Scientist: The target is the regulatory protein ArsR from Halanaerobium.

Its sequence: MTFFTSDKSSKIIEKNSAVLEEEAELLKALAHPVRLTIVKGLLAEEGCNVSEMQQCLDIPQSTLSQHLAKLRDAGILKSERNGLERHYFVVNDKAIKIIKTLSELEYSKEE

The starting nanobody: EVQLLESGGGEVQPGGSLRLSCAASGFTIDKSSMSWYRQAPGKQREWVSTINSNGSVLYAESVKGRFTISRDNAKNTLYLQMSSLRAEDTAVYYCAKMSPFAWLSGDSEDSYWGQGTLVTVKP

Co-folded model of the target and the binder:
């Protein structure tokens, strides 16, 4: 079995390691109740703005801003200026699918 | 005033298809999360599907791959395309406009509901 070349194993490990590292960083960015709530809200309603999120989360504005920055830096959110307000959009396909799965489980449990 | 009017229910053979419609008035459907729920005789109402304002869609495991939620913003109408229907899909189907905060609490308390449309899948 040692003739399964280390060259093939090395390429598989490299490919899997890079993918796993990317996925781990994504999961780390989502691994916080506040950040999960932010992403769920942005997926549920366009125009769910920072003020509405802050009201529901009951956290300081500076704390909310730090969470938004972490999500943006991880490539989960993108922001755009719309008049006097800054709007956030979820743009990461893997994050969207993760949150969809969580939401579907939550909806199915409600009734 | 928010109003929801479901239609398109009826009798169908197993394996058949139906399309339900929900005509909305008093609000713009692409600004809210819209859901379908169903209630079989003697059972509690259960969630079927949701389309969020940004167009992302959610499905109960029991209907995945068989049902498709969609909307026509120009007609302000929500749809549920049902295929591969089974006897266990027999229920009254309700259209719902979800509260803006339903996603936070999981509570549908402030949601608006239609009167329902009956779907019967014959044995």
């Amino acid at each position: 079995m040692t003739f399964f070349t280390s060259d093939k194993s090395s390429k598989i490990i490299e490919k899997n390691s890079a993918v796993l590292e990317e996925e781990a960083e994504l999961l780390k960015a989502l691994a916080h109740p506040v950040r999960l709530t932010i992403v769920k809200g942005l997926l549920a309603e366009e125009g769910c703005n920072v003020s509405e999120m802050q009201q529901c989360l009951d956290i300081p504005q500076s704390t909310l801003s730090q969470h938004l920055a972490k999500l943006r830096d991880a490539g989960i959110l993108k922001s755009e200026r719309n008049g006097l307000e800054r709007h956030y959009f979820v743009v990461n396909d893997k994050a969207i699918k993760i949150i969809k799965t969580l939401s579907e489980l939550e909806y199915s449990k409600e009734e | 005033e928010v109003q929801l009017l479901e239609s398109g229910g009826g009798e169908v053979q197993p394996g058949g298809s139906l399309r339900l419609s929900c005509a909305a008035s008093g609000f713009t459907i692409d600004k809210s999360s819209m859901s379908w729920y169903r209630q079989a005789p003697g059972k509690q109402r259960e969630w079927v599907s949701t389309i969020n304002s940004n167009g992302s869609v959610l499905y109960a495991e029991s209907v995945k791959g068989r049902f498709t939620i969609s909307r026509d913003n120009a007609k302000n109408t929500l749809y549920l395309q049902m295929s591969s229907l089974r006897a266990e899909d027999t229920a009254v189907y309700y259209c719902a406009k979800m509260s803006p905060f339903a996603w936070l609490s999981g509570d549908s308390e402030d949601s608006y509901w239609g009167q329902g449309t009956l779907v019967t899948v014959k044995p």

All structures and binding outcomes here are predictions, with no measurements behind them.

What does the binder edit S56I do?

Colleague: S56I is predicted to impair binding. Ser56, in CDR2, only grazes the target's Leu43, and with isoleucine the binder has no reliable placement. So faint a contact doesn't explain the loss. The starting sequence remains the working design.

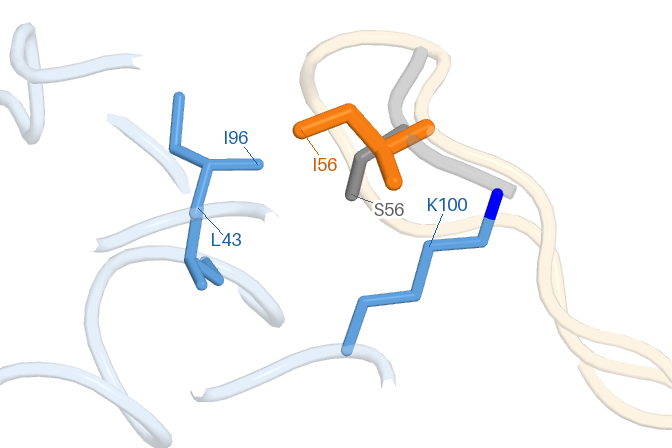
S56I with target Leu43, Ile96 and Lys100, showing the old side chain in gray, the new in orange and target residues in blue. Only one of the repeated predictions is pictured each time, with dashes for its possible hydrogen bonds; the text counts only contacts that most of the models share.

Scientist: What about S108R, in CDR3?

Colleague: It is computed to be unfavorable. The binder's Ser108 has no lasting contact with the target, yet arginine leaves the binding mode uncertain, for no evident reason. Serine stays.

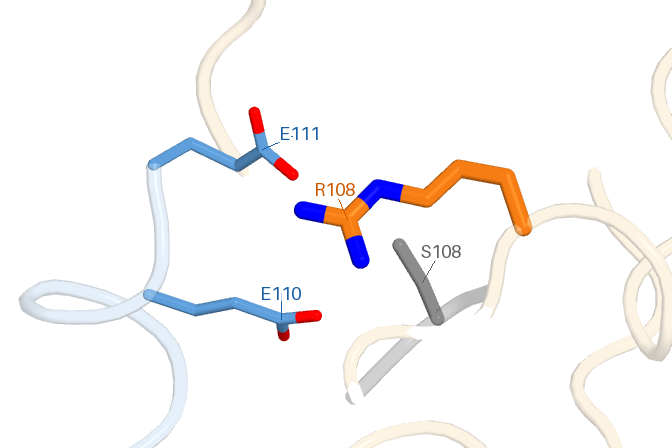
S108R laid onto the earlier design's pose, with target Glu110 and Glu111.

Scientist: And S33L, in CDR1?

Colleague: This edit is predicted to impair binding and is dropped. Ser33 hydrogen-bonds to the backbone of target Ala44, while the leucine candidate finds no convincing fit. Leucine has no hydroxyl and may be too bulky so near the target's main chain.

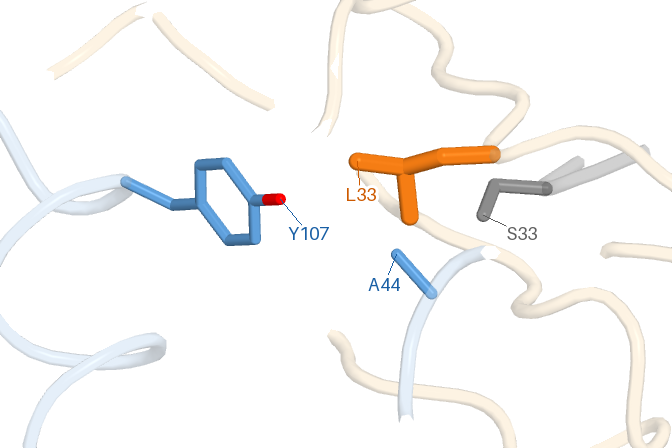
S33L with target Ala44 and Tyr107.

Scientist: How does N52Q fare in CDR2?

Colleague: It is computed to be unfavorable, so it isn't kept. Asn52 rests against target Leu43 and Ala44; with glutamine, the complex is poorly defined. The extra methylene may put the polar amide where it lacks a partner.

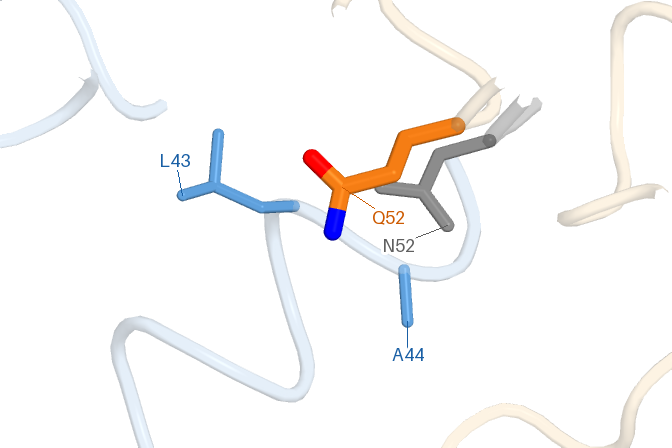
N52Q with target Leu43 and Ala44.

Scientist: What happens with L58F, in the same loop?

Colleague: Binding is predicted to be impaired. Leu58 lies along a target helix, against Lys100, Ser103, Glu104 and Tyr107. The phenylalanine candidate cannot be placed reliably, perhaps because a rigid ring fits poorly in this design. Leucine stays.

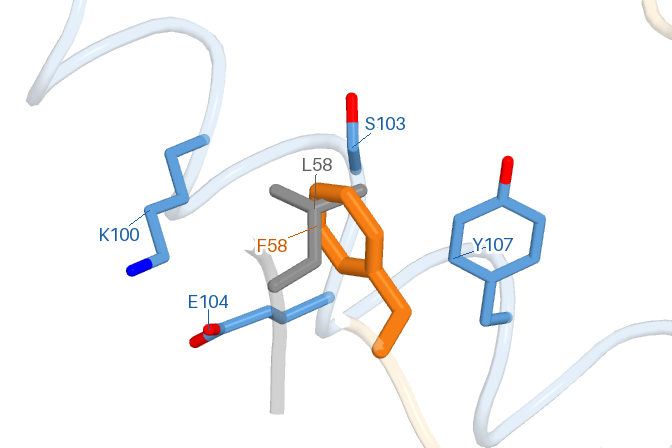
L58F with target Lys100, Ser103, Glu104 and Tyr107.

Scientist: And N52W?

Colleague: N52W is predicted to improve binding. Tryptophan keeps asparagine's contacts with target Leu43 and Ala44, reaches Ile99, Lys100 and Ser103, and hydrogen-bonds to Tyr107. Its broad indole, with a donor NH, plausibly bridges two helices as glutamine cannot.

The binder also shifts. Its Ser33 gains packing and a backbone-to-backbone hydrogen bond with target Ala44, its Thr50 meets target Tyr107, and its Trp103 leaves Ala44. This candidate becomes the working design.

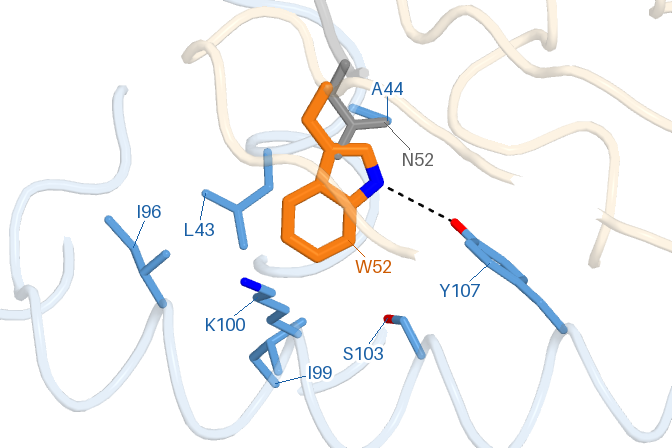
N52W with target Leu43, Ala44, Ile99, Lys100, Ser103 and Tyr107.

Scientist: What does S105R do in CDR3?

Colleague: It is computed to be favorable. Ser105 has no consistent partner, whereas arginine hydrogen-bonds to the backbone of target Cys56. The long side chain probably carries a donor to a carbonyl that serine cannot reach. The working design now holds N52W and S105R.

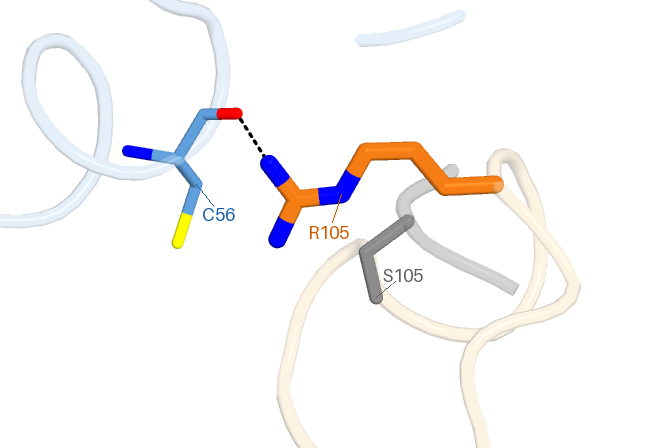
S105R with target Cys56.

Scientist: How about S33I?

Colleague: That is predicted to impair binding severely. Ser33 nestles against target Ala44, their backbones hydrogen-bonded, and isoleucine leaves no dependable binding mode. Its branched side chain may push the backbones apart. Serine stays.

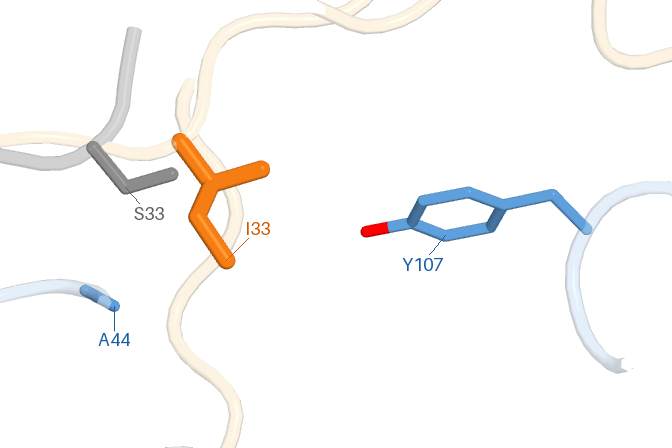
S33I with target Ala44 and Tyr107.

Scientist: And P100N, in CDR3?

Colleague: P100N is computed to be strongly unfavorable and is discarded. Pro100 sits against target Glu45, while asparagine only brushes Glu45 and Cys56. Trading a nonpolar ring for a small amide may cost packing surface.

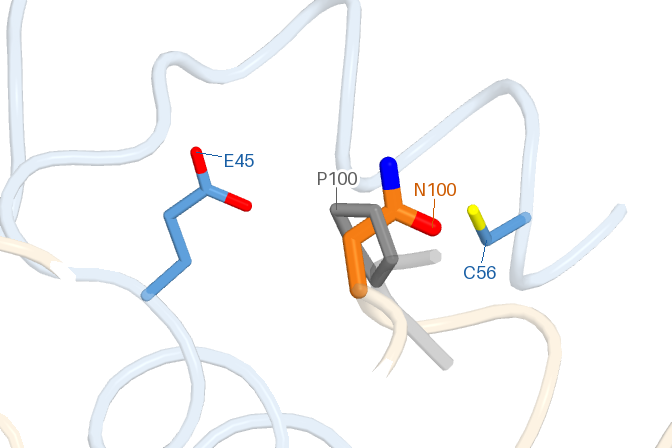
P100N with target Glu45 and Cys56.

Scientist: What about F101Y, next door?

Colleague: It is predicted to impair binding greatly. Phe101 contacts target Thr37, Gly41, Met53 and Cys56, but with tyrosine no clear arrangement emerges. This largely nonpolar patch may offer neither room nor a partner for the hydroxyl. Phenylalanine is retained.

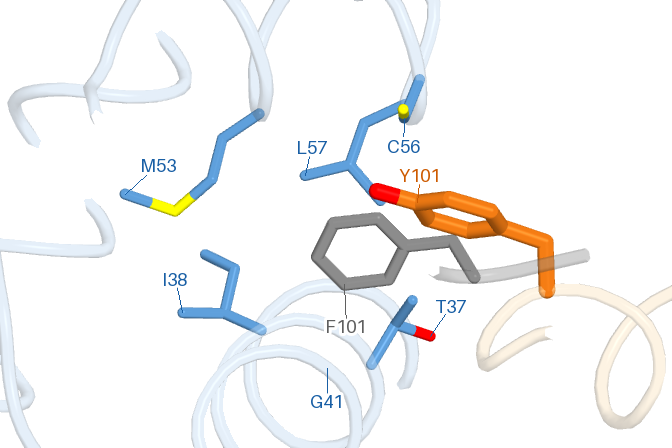
F101Y with target Thr37, Ile38, Gly41, Met53, Cys56 and Leu57.

Scientist: What comes of K31H, in CDR1?

Colleague: Predicted binding is essentially unchanged. Lysine and histidine both skim target Ala44, Glu45 and Glu46. The binder's Gln44 loses contact with target Glu111, at no apparent cost. The working design keeps lysine.

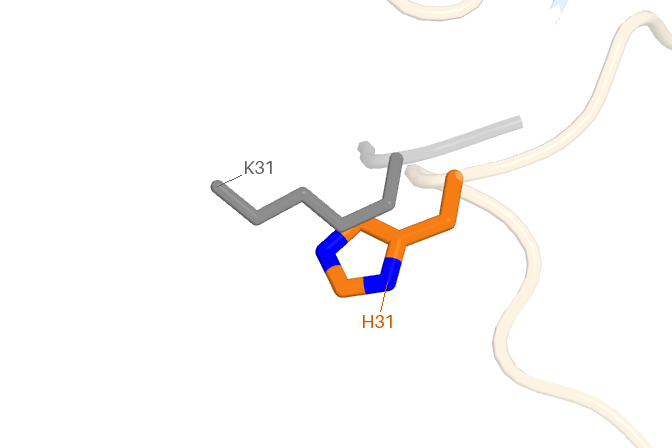
K31H, with no target residue close enough to be drawn.

Scientist: How does L58F fare on the present working design?

Colleague: Here it is computed to be neutral. Phenylalanine covers the same helix residues as leucine. The binder's Asn54 gains a backbone hydrogen bond with target Leu43, while its Gln44, Trp47 and Trp52 lose contact with target Glu111, Glu104 and Lys100, respectively. The shift that accompanies N52W may explain why the ring is now tolerated, but leucine stays.

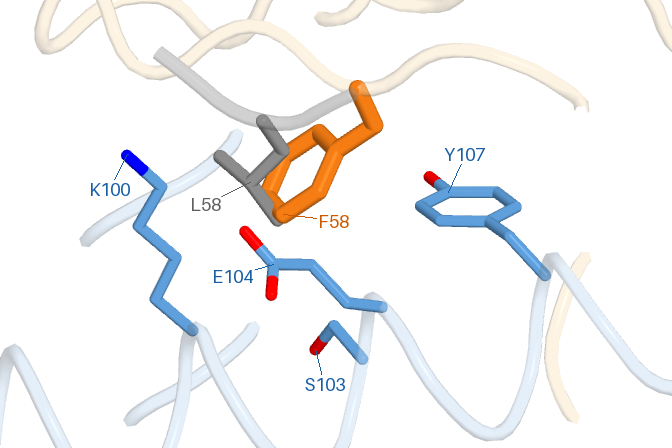
L58F beside target Lys100, Ser103, Glu104 and Tyr107.

Scientist: And S33F?

Colleague: S33F is computed to be highly unfavorable and is rejected. Serine's snug fit against target Ala44 gives way to an uncertain complex. With leucine, isoleucine and phenylalanine all faring poorly, the site seems too tight for large hydrophobic groups.

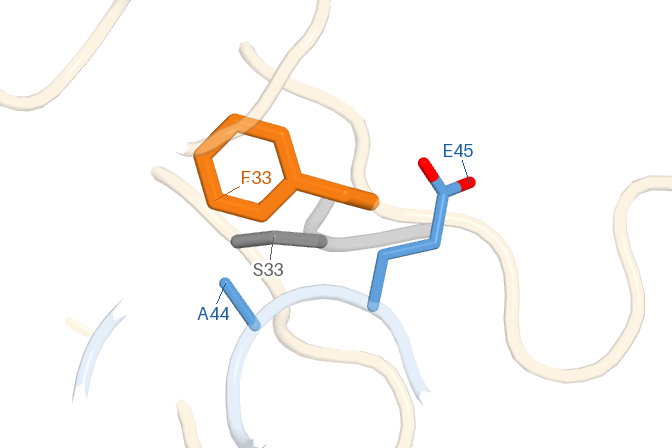
S33F with target Ala44 and Glu45.

Scientist: What does R105T do?

Colleague: It is predicted to impair binding sharply. Arginine's hydrogen bond to the backbone of target Cys56 disappears, and threonine finds no regular partner. Like serine, it is probably too short. Arginine remains.

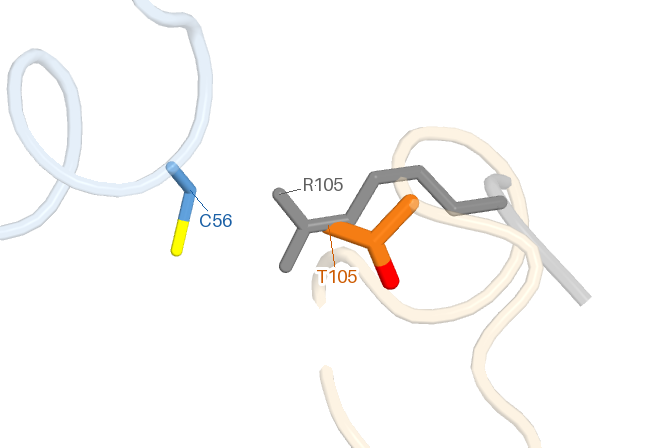
R105T with target Cys56.

Scientist: How about P100F?

Colleague: This edit is predicted to improve binding and joins the working design. Where proline rests on target Glu45, phenylalanine lies against Thr37, Lys40 and Gly41 and hydrogen-bonds to Glu45 through its own backbone. Glycine leaves an open spot on a helix, which may suit a flat ring. Meanwhile the binder's Phe101 gives up target Thr37 and Gly41, and its Gln44 leaves target Glu111.

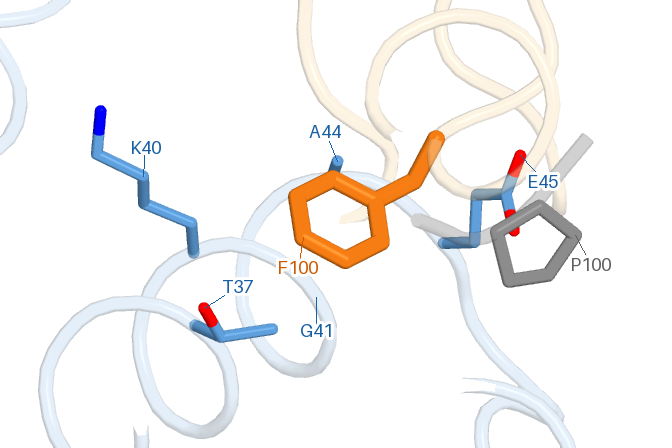
P100F with target Thr37, Lys40, Gly41, Ala44 and Glu45.

Scientist: And Y59P, in CDR2?

Colleague: Y59P is computed to be very unfavorable. The backbone of Tyr59 hydrogen-bonds to target Glu104, and the proline candidate has no trustworthy placement. Proline lacks a backbone NH and restricts the chain, either of which could break that bond. Tyrosine stays.

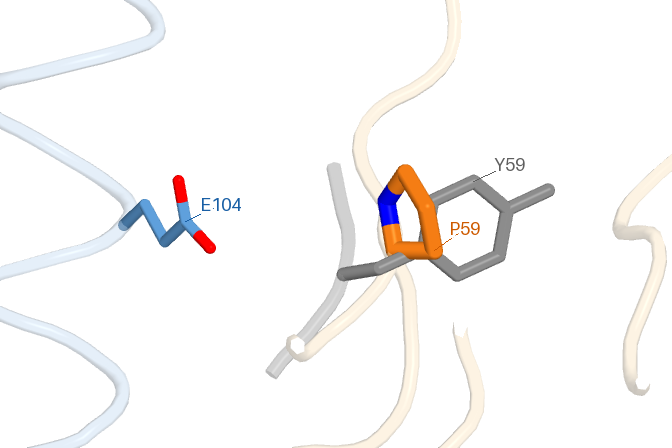
Y59P with target Glu104.

Scientist: What does S56I do on this working design?

Colleague: Again it is predicted to impair binding, and it is set aside. Ser56 now lies against target Lys100, whereas isoleucine only grazes Leu43, Ile96 and Lys100. The binder's Lys31 loses its backbone bond to target Glu46, and its Ser33 loses both bond and packing with target Ala44. The added bulk may ease CDR1 away from the target.

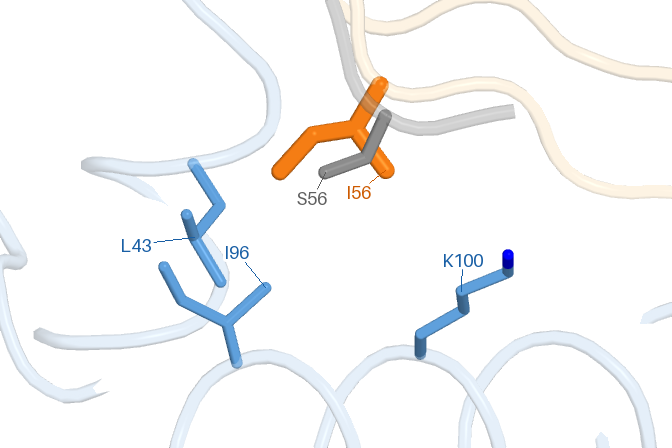
S56I beside target Leu43, Ile96 and Lys100.

Scientist: What about S53R, in CDR2?

Colleague: It is computed to be unfavorable. Ser53 hydrogen-bonds to the target backbone at Leu43, Ala44, Glu45 and Glu46. Arginine preserves the packing and the main-chain bond to Ala44, but its side chain bonds only to Glu45. The binder's Ser99 gains a bond to target Glu45 and its Phe101 regains target Gly41, apparently without compensating. A small hydroxyl seems better suited to this helix end, and serine stays.

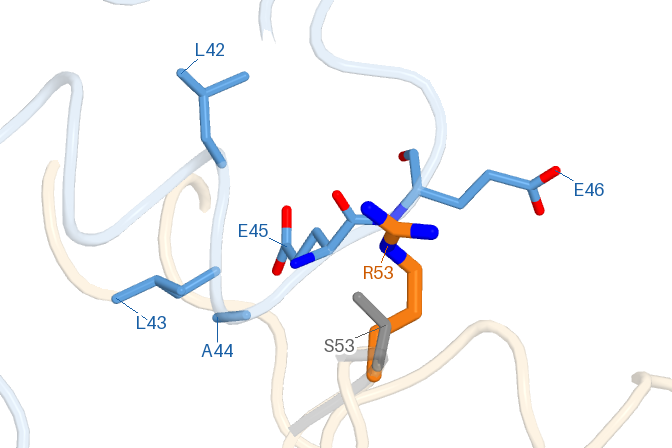
S53R with target Leu42, Leu43, Ala44, Glu45 and Glu46.

Scientist: Which design is best overall?

Colleague: The one carrying N52W, S105R and P100F, which together are predicted to improve binding greatly over the start.

Its sequence: EVQLLESGGGEVQPGGSLRLSCAASGFTIDKSSMSWYRQAPGKQREWVSTIWSNGSVLYAESVKGRFTISRDNAKNTLYLQMSSLRAEDTAVYYCAKMSFFAWLRGDSEDSYWGQGTLVTVKP

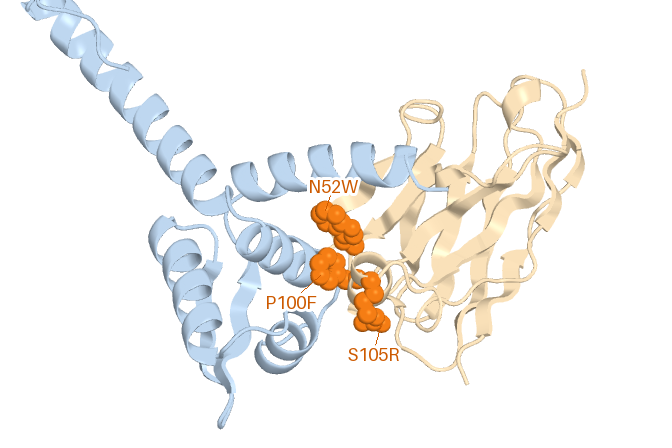
The whole final complex, with the target pale blue, the binder pale orange and side chains that differ from the start as orange spheres.

Scientist: What does this target want from a binder?

Colleague: The predictions favor large aromatics against its helices: binder Trp52 spanning from target Leu43 and Ala44 to the helix bearing Tyr107, and binder Phe100 over target Gly41. Binder position 101 prefers phenylalanine to tyrosine near target Cys56, and position 58 takes leucine, with phenylalanine neutral at best.

They also favor hydrogen bonds involving backbone. Serines at binder positions 33 and 53 fit closely around target Ala44, while the backbones of binder Val57 and Tyr59 engage target Lys100 and Glu104. Binder Lys31 and Lys64 add salt bridges to target Glu46 and Glu104. Arginine is preferred at binder position 105, though its bond to target Cys56 is not among the final design's steady contacts.

In the binder, the predictions argue against bulk at 33, 53 and 56, proline at 59, amides at 52 and 100, and, at least in the starting design, arginine at 108.